# Designing a minibinder against a Bradyrhizobium SPOR domain

How does a small protein grip a surface where exposed nonpolar side chains lie among amides, hydroxyls and positive charges? Covering the nonpolar patches can help, but polar groups that lose their water need new partners. This is the problem posed by our target, a SPOR domain-containing protein from Bradyrhizobium.

Target sequence: MKTAFTAWGQYPAATQAAPGAPDGNDSTGSYVVQVSSQRSEADAQASYKVLQDKFPGVLGAWAPIITRADAGTNGVFYRAAVGPFKTADEASQFCGTLKAAGGQCVVQRN

Starting binder, 85 residues: QFFNYSGESEKELAEAFDDFSDLQDKFLRGKISEKSADKEAEKILKKFDKIEEKAEDPELAAHAEFLKAEFLLQFEENREALANR

Predicted complex (target, then binder):
């Protein structure tokens, strides 16, 4: 189907994972659902792939948004999230669905 | 994934994380006042501190410290976002 080809490119959605502020998931949304927090970008990307495989009905269609957050003396975090969502309520519903499946998540303002 | 422990050694960490996740949800949806959110955040921080103090497994203590630092950063990010409106 054309939409499957253009939505995720030729490879699985994970090929769109980019460091920092990825442009592939920009634009109108203000919220994301964080599903992983790691000490390195590689671990955040790997963790997301594991979570996608574990929760394919929830995460399977979502490319990760990988961001870096600097906590100063507490070090650096690499967060894997899904989104963007236009409202906090939409993000909350997604996080609730993932929690019902047995996952962990935190809603964030993007 | 925020932590990977199973069994009883992680139960308190899971409860603290659930409180963290719930507070973020309520705060961002406008379902809790800033004053009440600050009080809940203090309780959550105390839960993480207690886990760090009591943990016999250094890995559990490290995860609690990690989650506490992430919680503090995210809650401060919320305050900065409000201040910049």
């Amino acid at each position: 189907m054309k939409t499957a080809f253009t939505a995720w490119g030729q490879y699985p959605a994970a090929t769109q994972a980019a460091p920092g502020a990825p442009d592939g998931n920009d634009s109108t949304g203000s919220y994301v659902v964080q599903v992983s927090s790691q000490r390195s970008e590689a671990d955040a990307q790997a963790s997301y792939k594991v979570l996608q495989d574990k929760f394919p009905g929830v995460l399977g269609a979502w490319a990760p948004i990988i961001t870096r957050a600097d906590a100063g003396t507490n070090g650096v975090f690499y967060r894997a999230a899904v989104g963007p969502f236009k409202t906090a309520d939409e993000a909350s519903q997604f996080c609730g669905t993932l929690k019902a499946a047995g996952g962990q998540c935190v809603v964030q303002r993007n | 994934q925020f932590f990977n422990y199973s069994g009883e050694s992680e139960k308190e960490l899971a409860e603290a994380f659930d409180d963290f996740s719930d507070l973020q949800d309520k705060f961002l949806r406008g379902k809790i006042s800033e004053k009440s959110a600050d009080k809940e955040a203090e309780k959550i921080l105390k839960k993480f501190d207690k886990i760090e103090e009591k943990a016999e497994d250094p890995e559990l203590a490290a995860h609690a410290e990690f989650l506490k630092a992430e919680f503090l950063l995210q809650f401060e990010e919320n305050r900065e976002a409000l201040a910049n409106r």

All structures and binding effects here are model predictions, and experiments might show otherwise. Each trial edits the template, meaning the best design so far. Edited residues belong to the binder, and the partners they touch belong to the target. When edits come together, the outcome belongs to the set.

## Trial 1: phenylalanine 17 to glutamine, glutamine 24 to isoleucine

In helix 1, Phe17 and Gln24 both rest on the target's Val106. Phe17 also touches Gln104, and Gln24 hydrogen-bonds to the Val107 backbone. If only improved binders merit making, does this variant qualify?

Prediction: It doesn't; binding goes down. Gln17 only grazes the target, and Ile24 reaches Val106 without the hydrogen bond. Lost ring packing and lost polar pairing may both contribute.

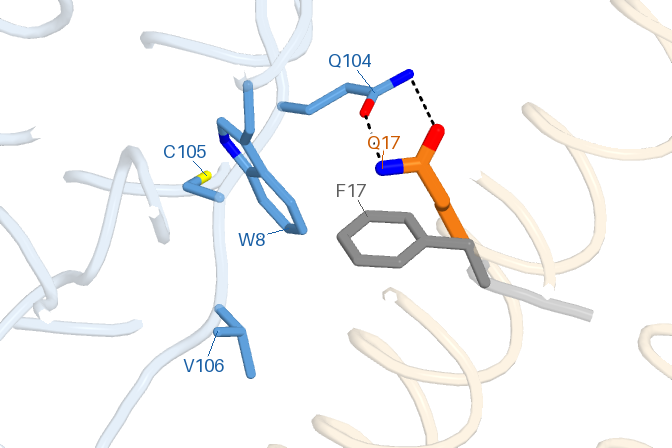
Phenylalanine 17 to glutamine near Gln104 and Val106, with the old side chain gray, the new one orange and target residues blue. Each close-up shows one of several predicted models, with close polar atoms joined by dashes; the text counts only contacts that most of the models share.

## Trial 2: glutamine 24 to alanine, phenylalanine 27 to leucine

Gln24 meets Val106 and the Val107 backbone, while nearby Phe27 has no steady partner. Would ordering this variant give a better binder?

Prediction: No, an equivalent one, so the template stays. The pose shifts, Ala24 only brushes the valines, and Leu27 remains unengaged. Gln24's hydrogen bond seems dispensable here.

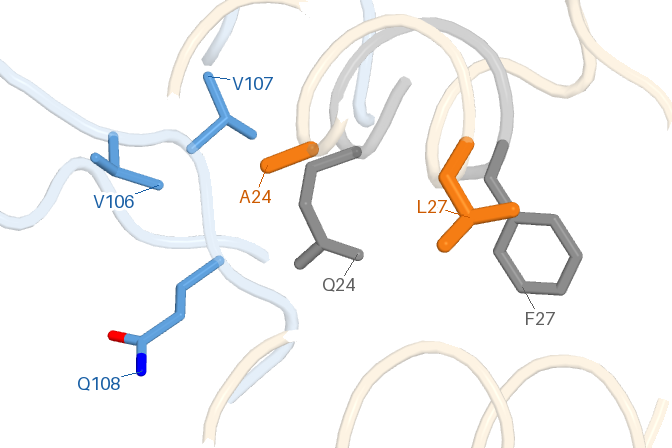
Glutamine 24 to alanine and phenylalanine 27 to leucine, with target Val106, Val107 and Gln108.

## Trial 3: phenylalanine 2 to arginine, serine 21 to asparagine, arginine 29 to glutamine

Phe2, in the opening loop, lies along target residues Gln34 to Ser37. Ser21 hydrogen-bonds to Lys99 and the Cys105 backbone, and Arg29 pairs with Asp89. Does this variant outperform the template?

Prediction: No, it falls far short. The pose shifts, Arg2 and Gln29 find no stable partners, and Asn21 barely makes contact. Weakening several anchors at once probably explains the drop.

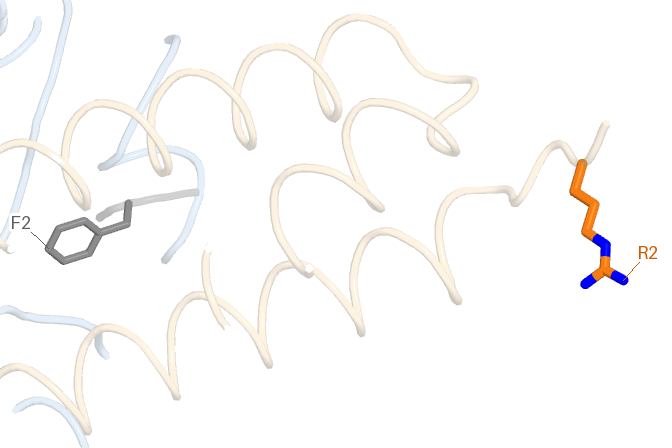
Phenylalanine 2 to arginine, with the old binder overlaid on the new pose and no target residue near enough to draw.

## Trial 4: glutamine 1 to asparagine, leucine 73 to tyrosine, glutamine 74 to lysine

Gln1's backbone bonds to the target's Val35 strand. In helix 3, Leu73 covers target Ala69, Ala71 and Phe77, while Gln74 bonds to Gln34 and touches Arg79 and Gln108. Do these edits earn a place on a tight budget?

Prediction: They don't; binding weakens. Asn1 and Tyr73 disengage in a shifted pose. Lys74 bonds to Gln108, but its charge may suit the nearby target arginines poorly.

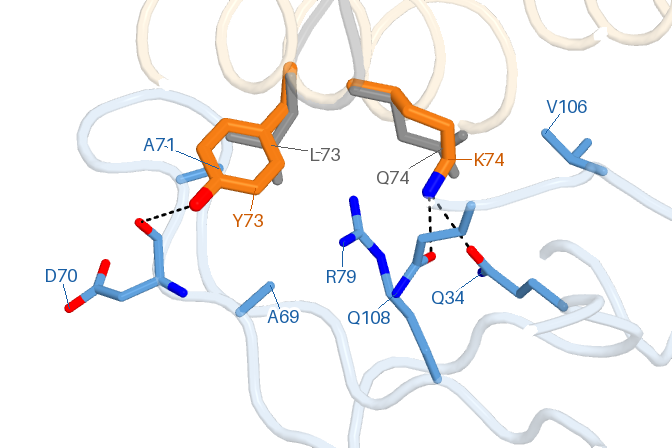
Leucine 73 to tyrosine and glutamine 74 to lysine near Ala71, Arg79 and Gln108, with the old binder overlaid on the new pose.

## Trial 5: phenylalanine 20 to leucine, alanine 81 to serine, arginine 85 to tyrosine

Phe20 sits against Val106. Ala81 grazes the target's Arg109, and the terminal Arg85 puts a like charge near it. Would this order bring a better binder?

Prediction: No, a worse one. Ser81 and Tyr85 both engage Arg109, but the pose shifts and Leu20 loses Val106. The gains at the tail apparently cannot offset weaker packing elsewhere.

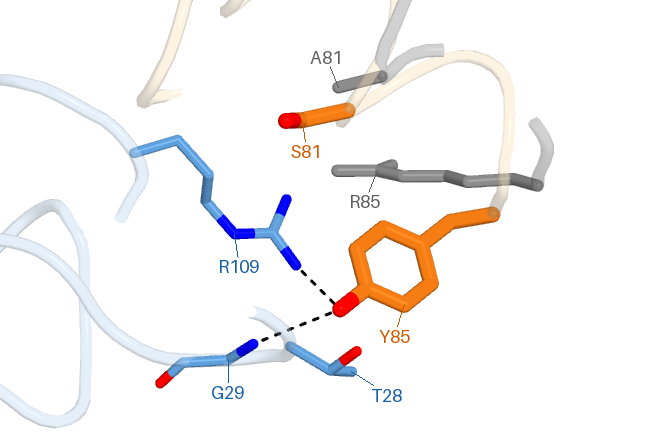
Arginine 85 to tyrosine and alanine 81 to serine near Arg109, with the old binder overlaid on the new pose.

## Trial 6: glutamine 1 to histidine, phenylalanine 66 to leucine, leucine 73 to phenylalanine

Gln1 bonds along the target strand. Phe66 and Leu73 share target Phe77, and Phe66 also covers Ser37 to Arg39. Is it fair to say this variant beats the template?

Prediction: No, it underperforms badly. His1 detaches, and although Leu66 and Phe73 still reach Phe77, the pose shifts and binder Glu77 loses its salt bridge to Arg79. Moving the bulk along helix 3 may unseat it.

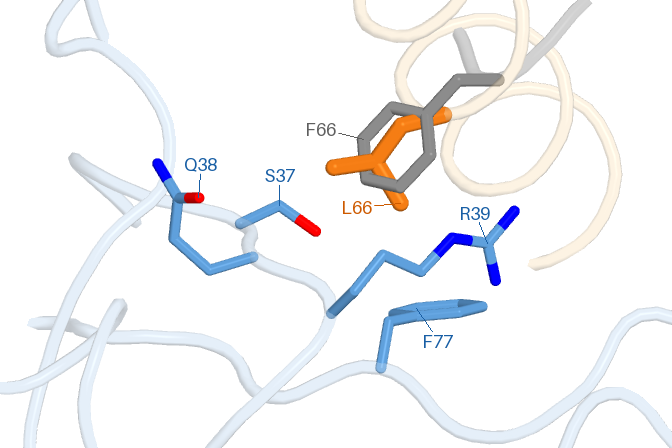
Phenylalanine 66 to leucine beside Ser37, Gln38, Arg39 and Phe77.

## Trial 7: glutamine 1 to valine, aspartate 25 to lysine, glutamine 74 to tyrosine

Gln1 bonds to the Val35 strand, Asp25 to Ser92, and Gln74 to Gln34. Does this set qualify as an improvement worth funding?

Prediction: It doesn't; binding drops sharply. In a shifted pose, Val1 finds Val50 and Leu51, but Lys25 and Tyr74 lose their predecessors' hydrogen bonds. Lys25 also brings positive charge toward the target's Lys99, a plausible penalty.

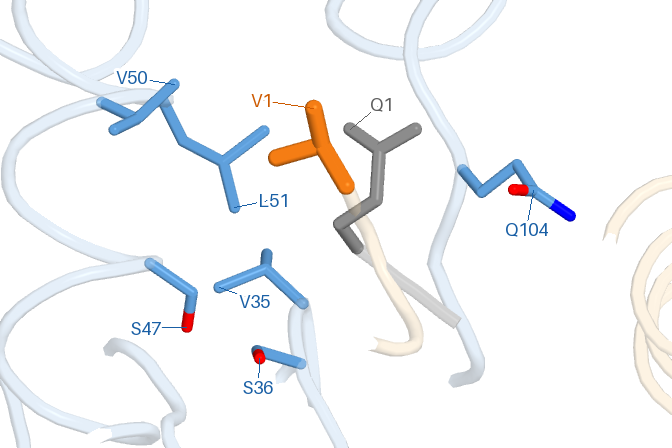
Glutamine 1 to valine near Val35, Val50 and Leu51.

## Trial 8: phenylalanine 20 to tyrosine, glutamate 70 to phenylalanine

Phe20 contacts Val106. Glu70, in helix 3, bonds to Gln34 and Ser37 and forms a salt bridge with Arg79. Would ordering this pair improve on the template?

Prediction: No, it gives a much worse binder. The pose shifts, with Tyr20 still on Val106. Phe70 covers the glutamate's old partners but cannot replace its bonds, which is the likelier cost.

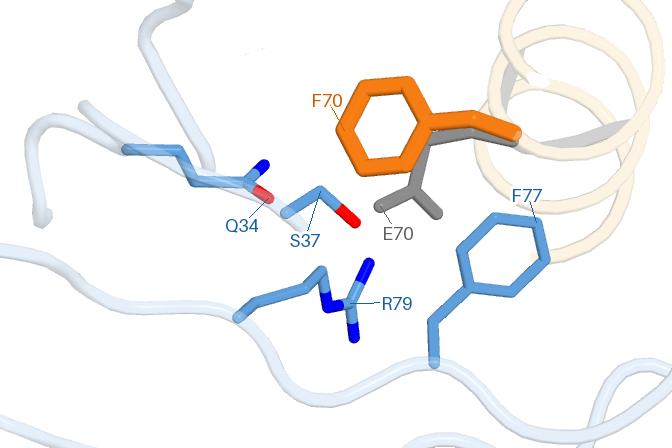
Glutamate 70 to phenylalanine among Gln34, Ser37, Phe77 and Arg79.

## Trial 9: serine 21 to methionine, leucine 28 to methionine

Along helix 1, Ser21 bonds to Lys99 and the Cys105 backbone, and Leu28 nestles against Tyr31, Val107 and Gln108. Does this variant outperform the template?

Prediction: No, it does far worse. Its placement is too uncertain for contacts to be read. Methionine may be too long for the serine's site, but that is conjecture.

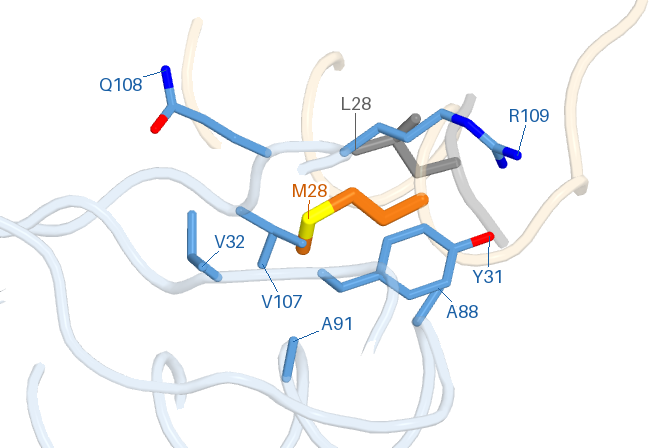
Leucine 28 to methionine near Tyr31, Val107 and Gln108, with the variant overlaid on the earlier pose.

## Trial 10: glutamine 74 to glutamate, glutamate 77 to proline, arginine 85 to glutamine

Gln74 touches Gln34, Arg79 and Gln108. Binder Glu77 pairs with Arg79, and Arg85 lies near Arg109. If we pay only for gains, does this variant qualify?

Prediction: It qualifies; binding goes up, and all three edits enter the template. Glu74 forms a salt bridge with Arg109 and bonds to its backbone, Pro77 leans on it, and Gln85 removes the like charge. Better charge matching is the likely reason. The pose also shifts, giving Phe2 backbone bonds to target residues Ser36 to Gln38.

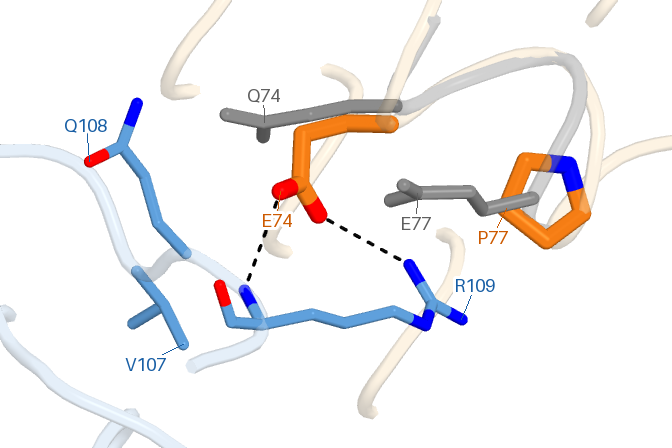
Glutamine 74 to glutamate and glutamate 77 to proline near Gln108 and Arg109, with the old binder overlaid on the new pose.

## Trial 11: phenylalanine 17 to valine, leucine 72 to arginine

Phe17 now covers Cys105 and Val106, while Leu72 in helix 3 has no regular partner. Would ordering these edits give a better binder?

Prediction: No, a far worse one. Val17 hardly reaches the target, Arg72 finds nothing, and binder Ser21 and Gln24 slip off Val106 as the pose shifts. As in trial 1, this suggests that the ring at 17 matters.

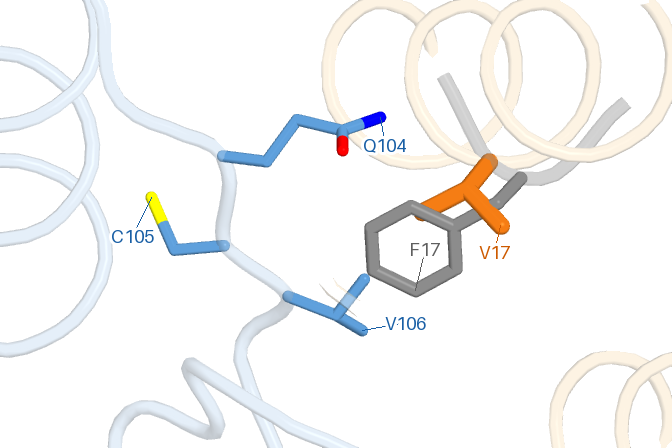
Phenylalanine 17 to valine beside Gln104, Cys105 and Val106.

## Trial 12: leucine 72 to lysine, glutamate 74 to leucine

Leu72 makes no lasting target contact, and Glu74 holds Arg109. Can we say this variant beats the template?

Prediction: No, it trails far behind. The pose shifts, Lys72 stays unpaired, and Leu74 keeps only Gln108. Losing the salt bridge probably hurts, though a charge at 72 could also disturb the binder's own packing.

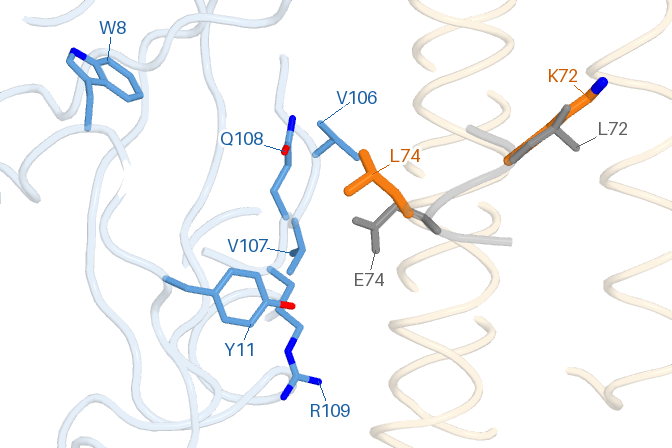
Glutamate 74 to leucine and leucine 72 to lysine, with target Trp8, Gln108 and Arg109.

## Trial 13: glutamate 65 to tyrosine, glutamate 70 to tryptophan, glutamate 74 to glutamine

On helix 3, Glu65 bonds to the target's Asn74, Glu70 to Arg79 and Gln108, and Glu74 to Arg109. Does this set deserve a share of the budget?

Prediction: It doesn't; binding falls. Tyr65 still touches target Asn74, and Trp70 spreads over Gln34, Arg79 and Val106, but Gln74 only skims Arg109. Added packing seems a poor trade for the salt bridges.

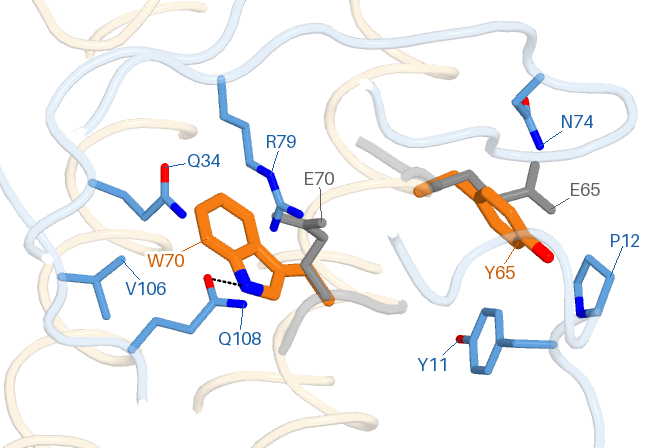
Glutamate 70 to tryptophan and glutamate 65 to tyrosine, with target Gln34, Asn74, Arg79 and Val106.

## Trial 14: histidine 63 to phenylalanine, glutamate 74 to asparagine, proline 77 to glutamate

His63 bonds to Ser37 and touches target Phe77, while Glu74 and Pro77 meet Arg109. Would this variant be a better binder to order?

Prediction: No, a worse one. It docks differently, with Phe63 on Thr6, binder Asn74 bonded to Gln34, and Glu77 paired with Arg79. Giving up the Ser37 and Arg109 bonds may be what unsettles it.

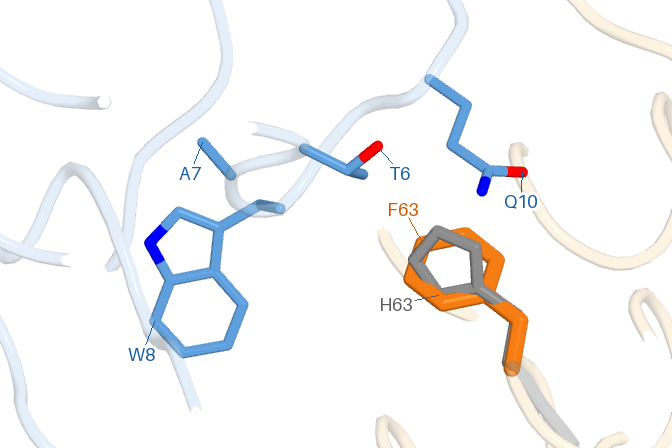
Histidine 63 to phenylalanine near Thr6 and Trp8, with the old binder overlaid on the new pose.

## Trial 15: alanine 41 to glutamate, glutamate 65 to serine, glutamate 74 to asparagine

Ala41, in helix 2, touches Trp8. Glu65 bonds to target Asn74, and Glu74 to Arg109. Does this variant outperform the template?

Prediction: No, it underperforms by a wide margin. Glu41 and Ser65 lose contact, and binder Asn74 makes only glancing ones. As the pose shifts, Gln1 takes over strand bonding from Phe2. The missing charge at 74 is again a suspect.

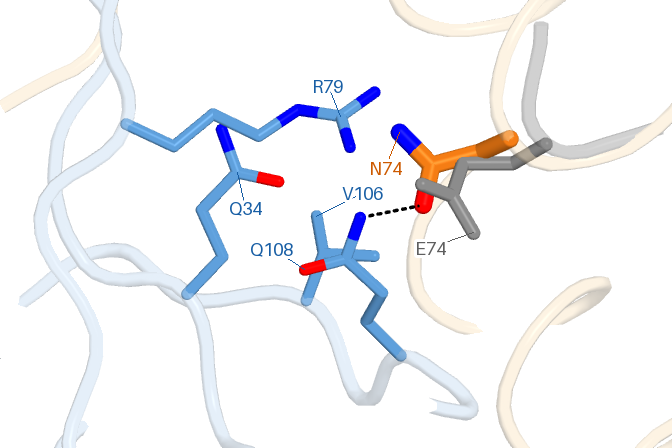
Glutamate 74 to asparagine near Gln34, Arg79 and Gln108, with the old binder overlaid on the new pose.

## Trial 16: aspartate 18 to asparagine, phenylalanine 20 to tyrosine

In helix 1, Asp18 bonds to Gln104 and Phe20 rests on Val106. With funds only for improvements, does this pair qualify?

Prediction: It qualifies; binding rises, and both edits join the template. Asn18 keeps the Gln104 bond without a charge. Tyr20 keeps Val106 and adds a hydrogen bond to Gln108, a plausible source of the gain. That bond is absent in trial 8, so tyrosine's value may depend on its surroundings.

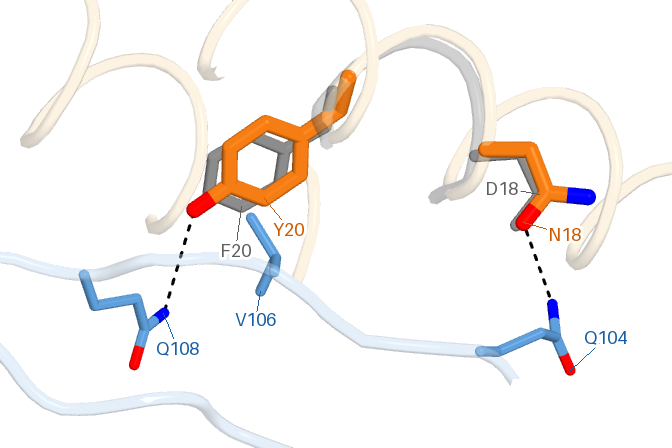
Phenylalanine 20 to tyrosine and aspartate 18 to asparagine beside Gln104, Val106 and Gln108.

## Trial 17: serine 21 to aspartate, histidine 63 to glutamine, glutamate 76 to aspartate

Ser21 bonds to Lys99 and the Cys105 backbone, His63 bonds to Ser37, and Glu76 brushes Trp8. Would ordering this set give a better binder?

Prediction: No, a much worse one. Asp21 gains a salt bridge with Lys99 but loses Cys105, Gln63 loses Ser37, and Asp76 touches nothing steadily. The pose shifts and Phe2's hold loosens, which may outweigh the new charge pair.

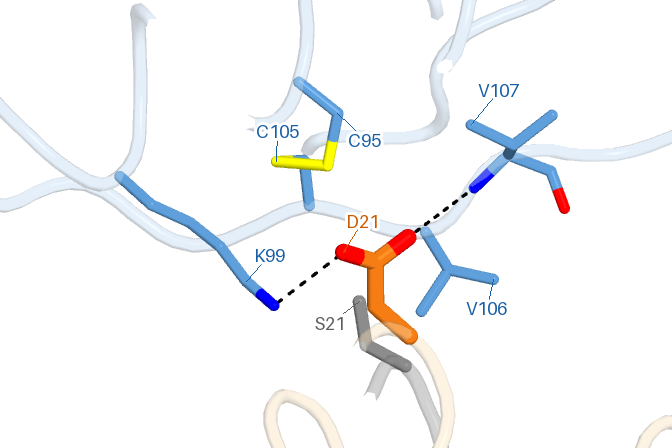
Serine 21 to aspartate near Lys99, Cys105, Val106 and Val107.

## Trial 18: aspartate 22 to glutamate, alanine 69 to isoleucine, proline 77 to glutamine

Asp22 pairs with Lys99. In helix 3, binder Ala69 has no steady partner and Pro77 now just grazes Arg109. Is this variant ahead of the template?

Prediction: No, it is far behind. Glu22 keeps Lys99, Ile69 reaches target Asn74, and Gln77 still grazes Arg109. Binder Asp25 and Glu59 lose their salt bridges, but the edited residues' own contacts do not explain the drop.

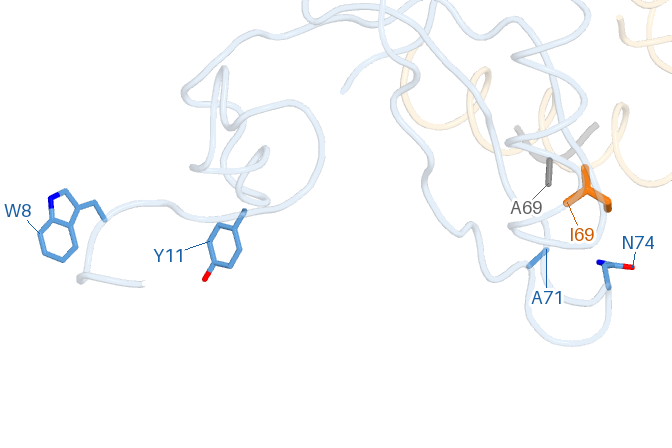
Alanine 69 to isoleucine near target Trp8, Ala71 and Asn74.

## Trial 19: leucine 72 to tryptophan, asparagine 78 to tryptophan

Leu72 lightly touches Trp8, and Asn78 hydrogen-bonds to Arg109. Does this pair make the cut when only gains are funded?

Prediction: It doesn't; binding falls steeply. Neither tryptophan settles on the target, and helix 1 loosens at Val106 and Lys99. The rings apparently add bulk without fit, while costing the bond to Arg109.

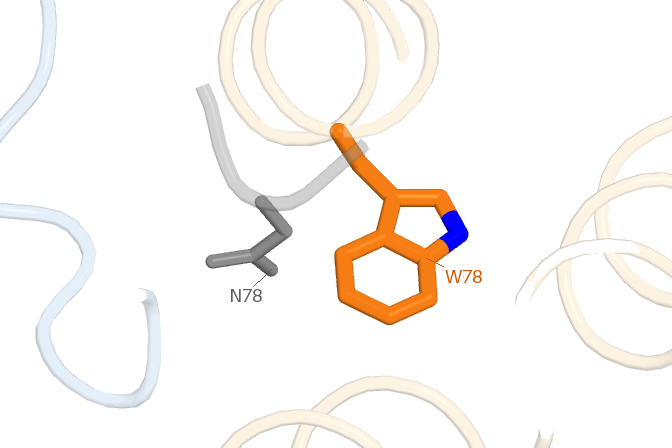
Asparagine 78 to tryptophan, with the old binder overlaid on the new pose and no target residue within drawing range.

## The final design

The best design comes from trial 16 and carries Asn18, Tyr20, Glu74, Pro77 and Gln85. It is predicted to bind far better than the start, and its interface is modelled with confidence.

Final sequence: QFFNYSGESEKELAEAFNDYSDLQDKFLRGKISEKSADKEAEKILKKFDKIEEKAEDPELAAHAEFLKAEFLLEFEPNREALANQ

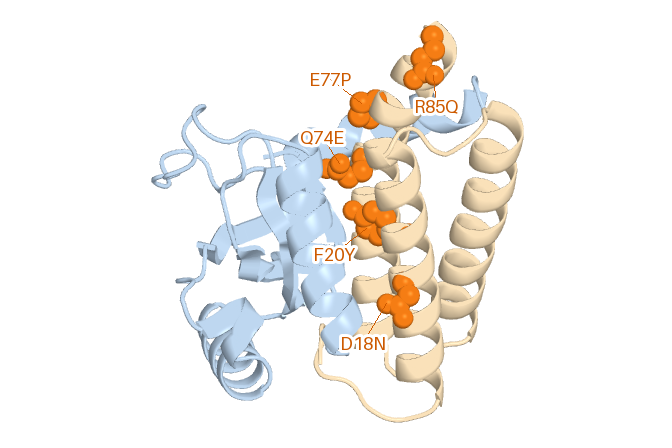
The final complex, with the target pale blue, the binder pale orange and side chains that differ from the start as orange spheres.

## What this target wants

The predictions favor aromatic rings on selected patches: binder Phe2 along the target's Gln34 to Ser37 strand, Phe17 and Tyr20 on Val106, and Phe66 on Phe77. Between them, they favor polar side chains that fit their partners, with Asn18 at Gln104, a small Ser21 at Lys99 and the Cys105 backbone, His63 at Ser37 and Asn78 at Arg109. Position 24 appears more forgiving.

They also favor acids facing the target's positive charges: Glu70 at Arg79, Glu74 at Arg109, Asp22 and Asp25 at Lys99, and Glu59 at Arg39.

They disfavor neutralizing Glu70 or Glu74, placing positive charge near those target residues, removing the rings, enlarging Ser21, and adding charge or bulk at 72. Since every trial combines edits, each single-position preference remains an inference.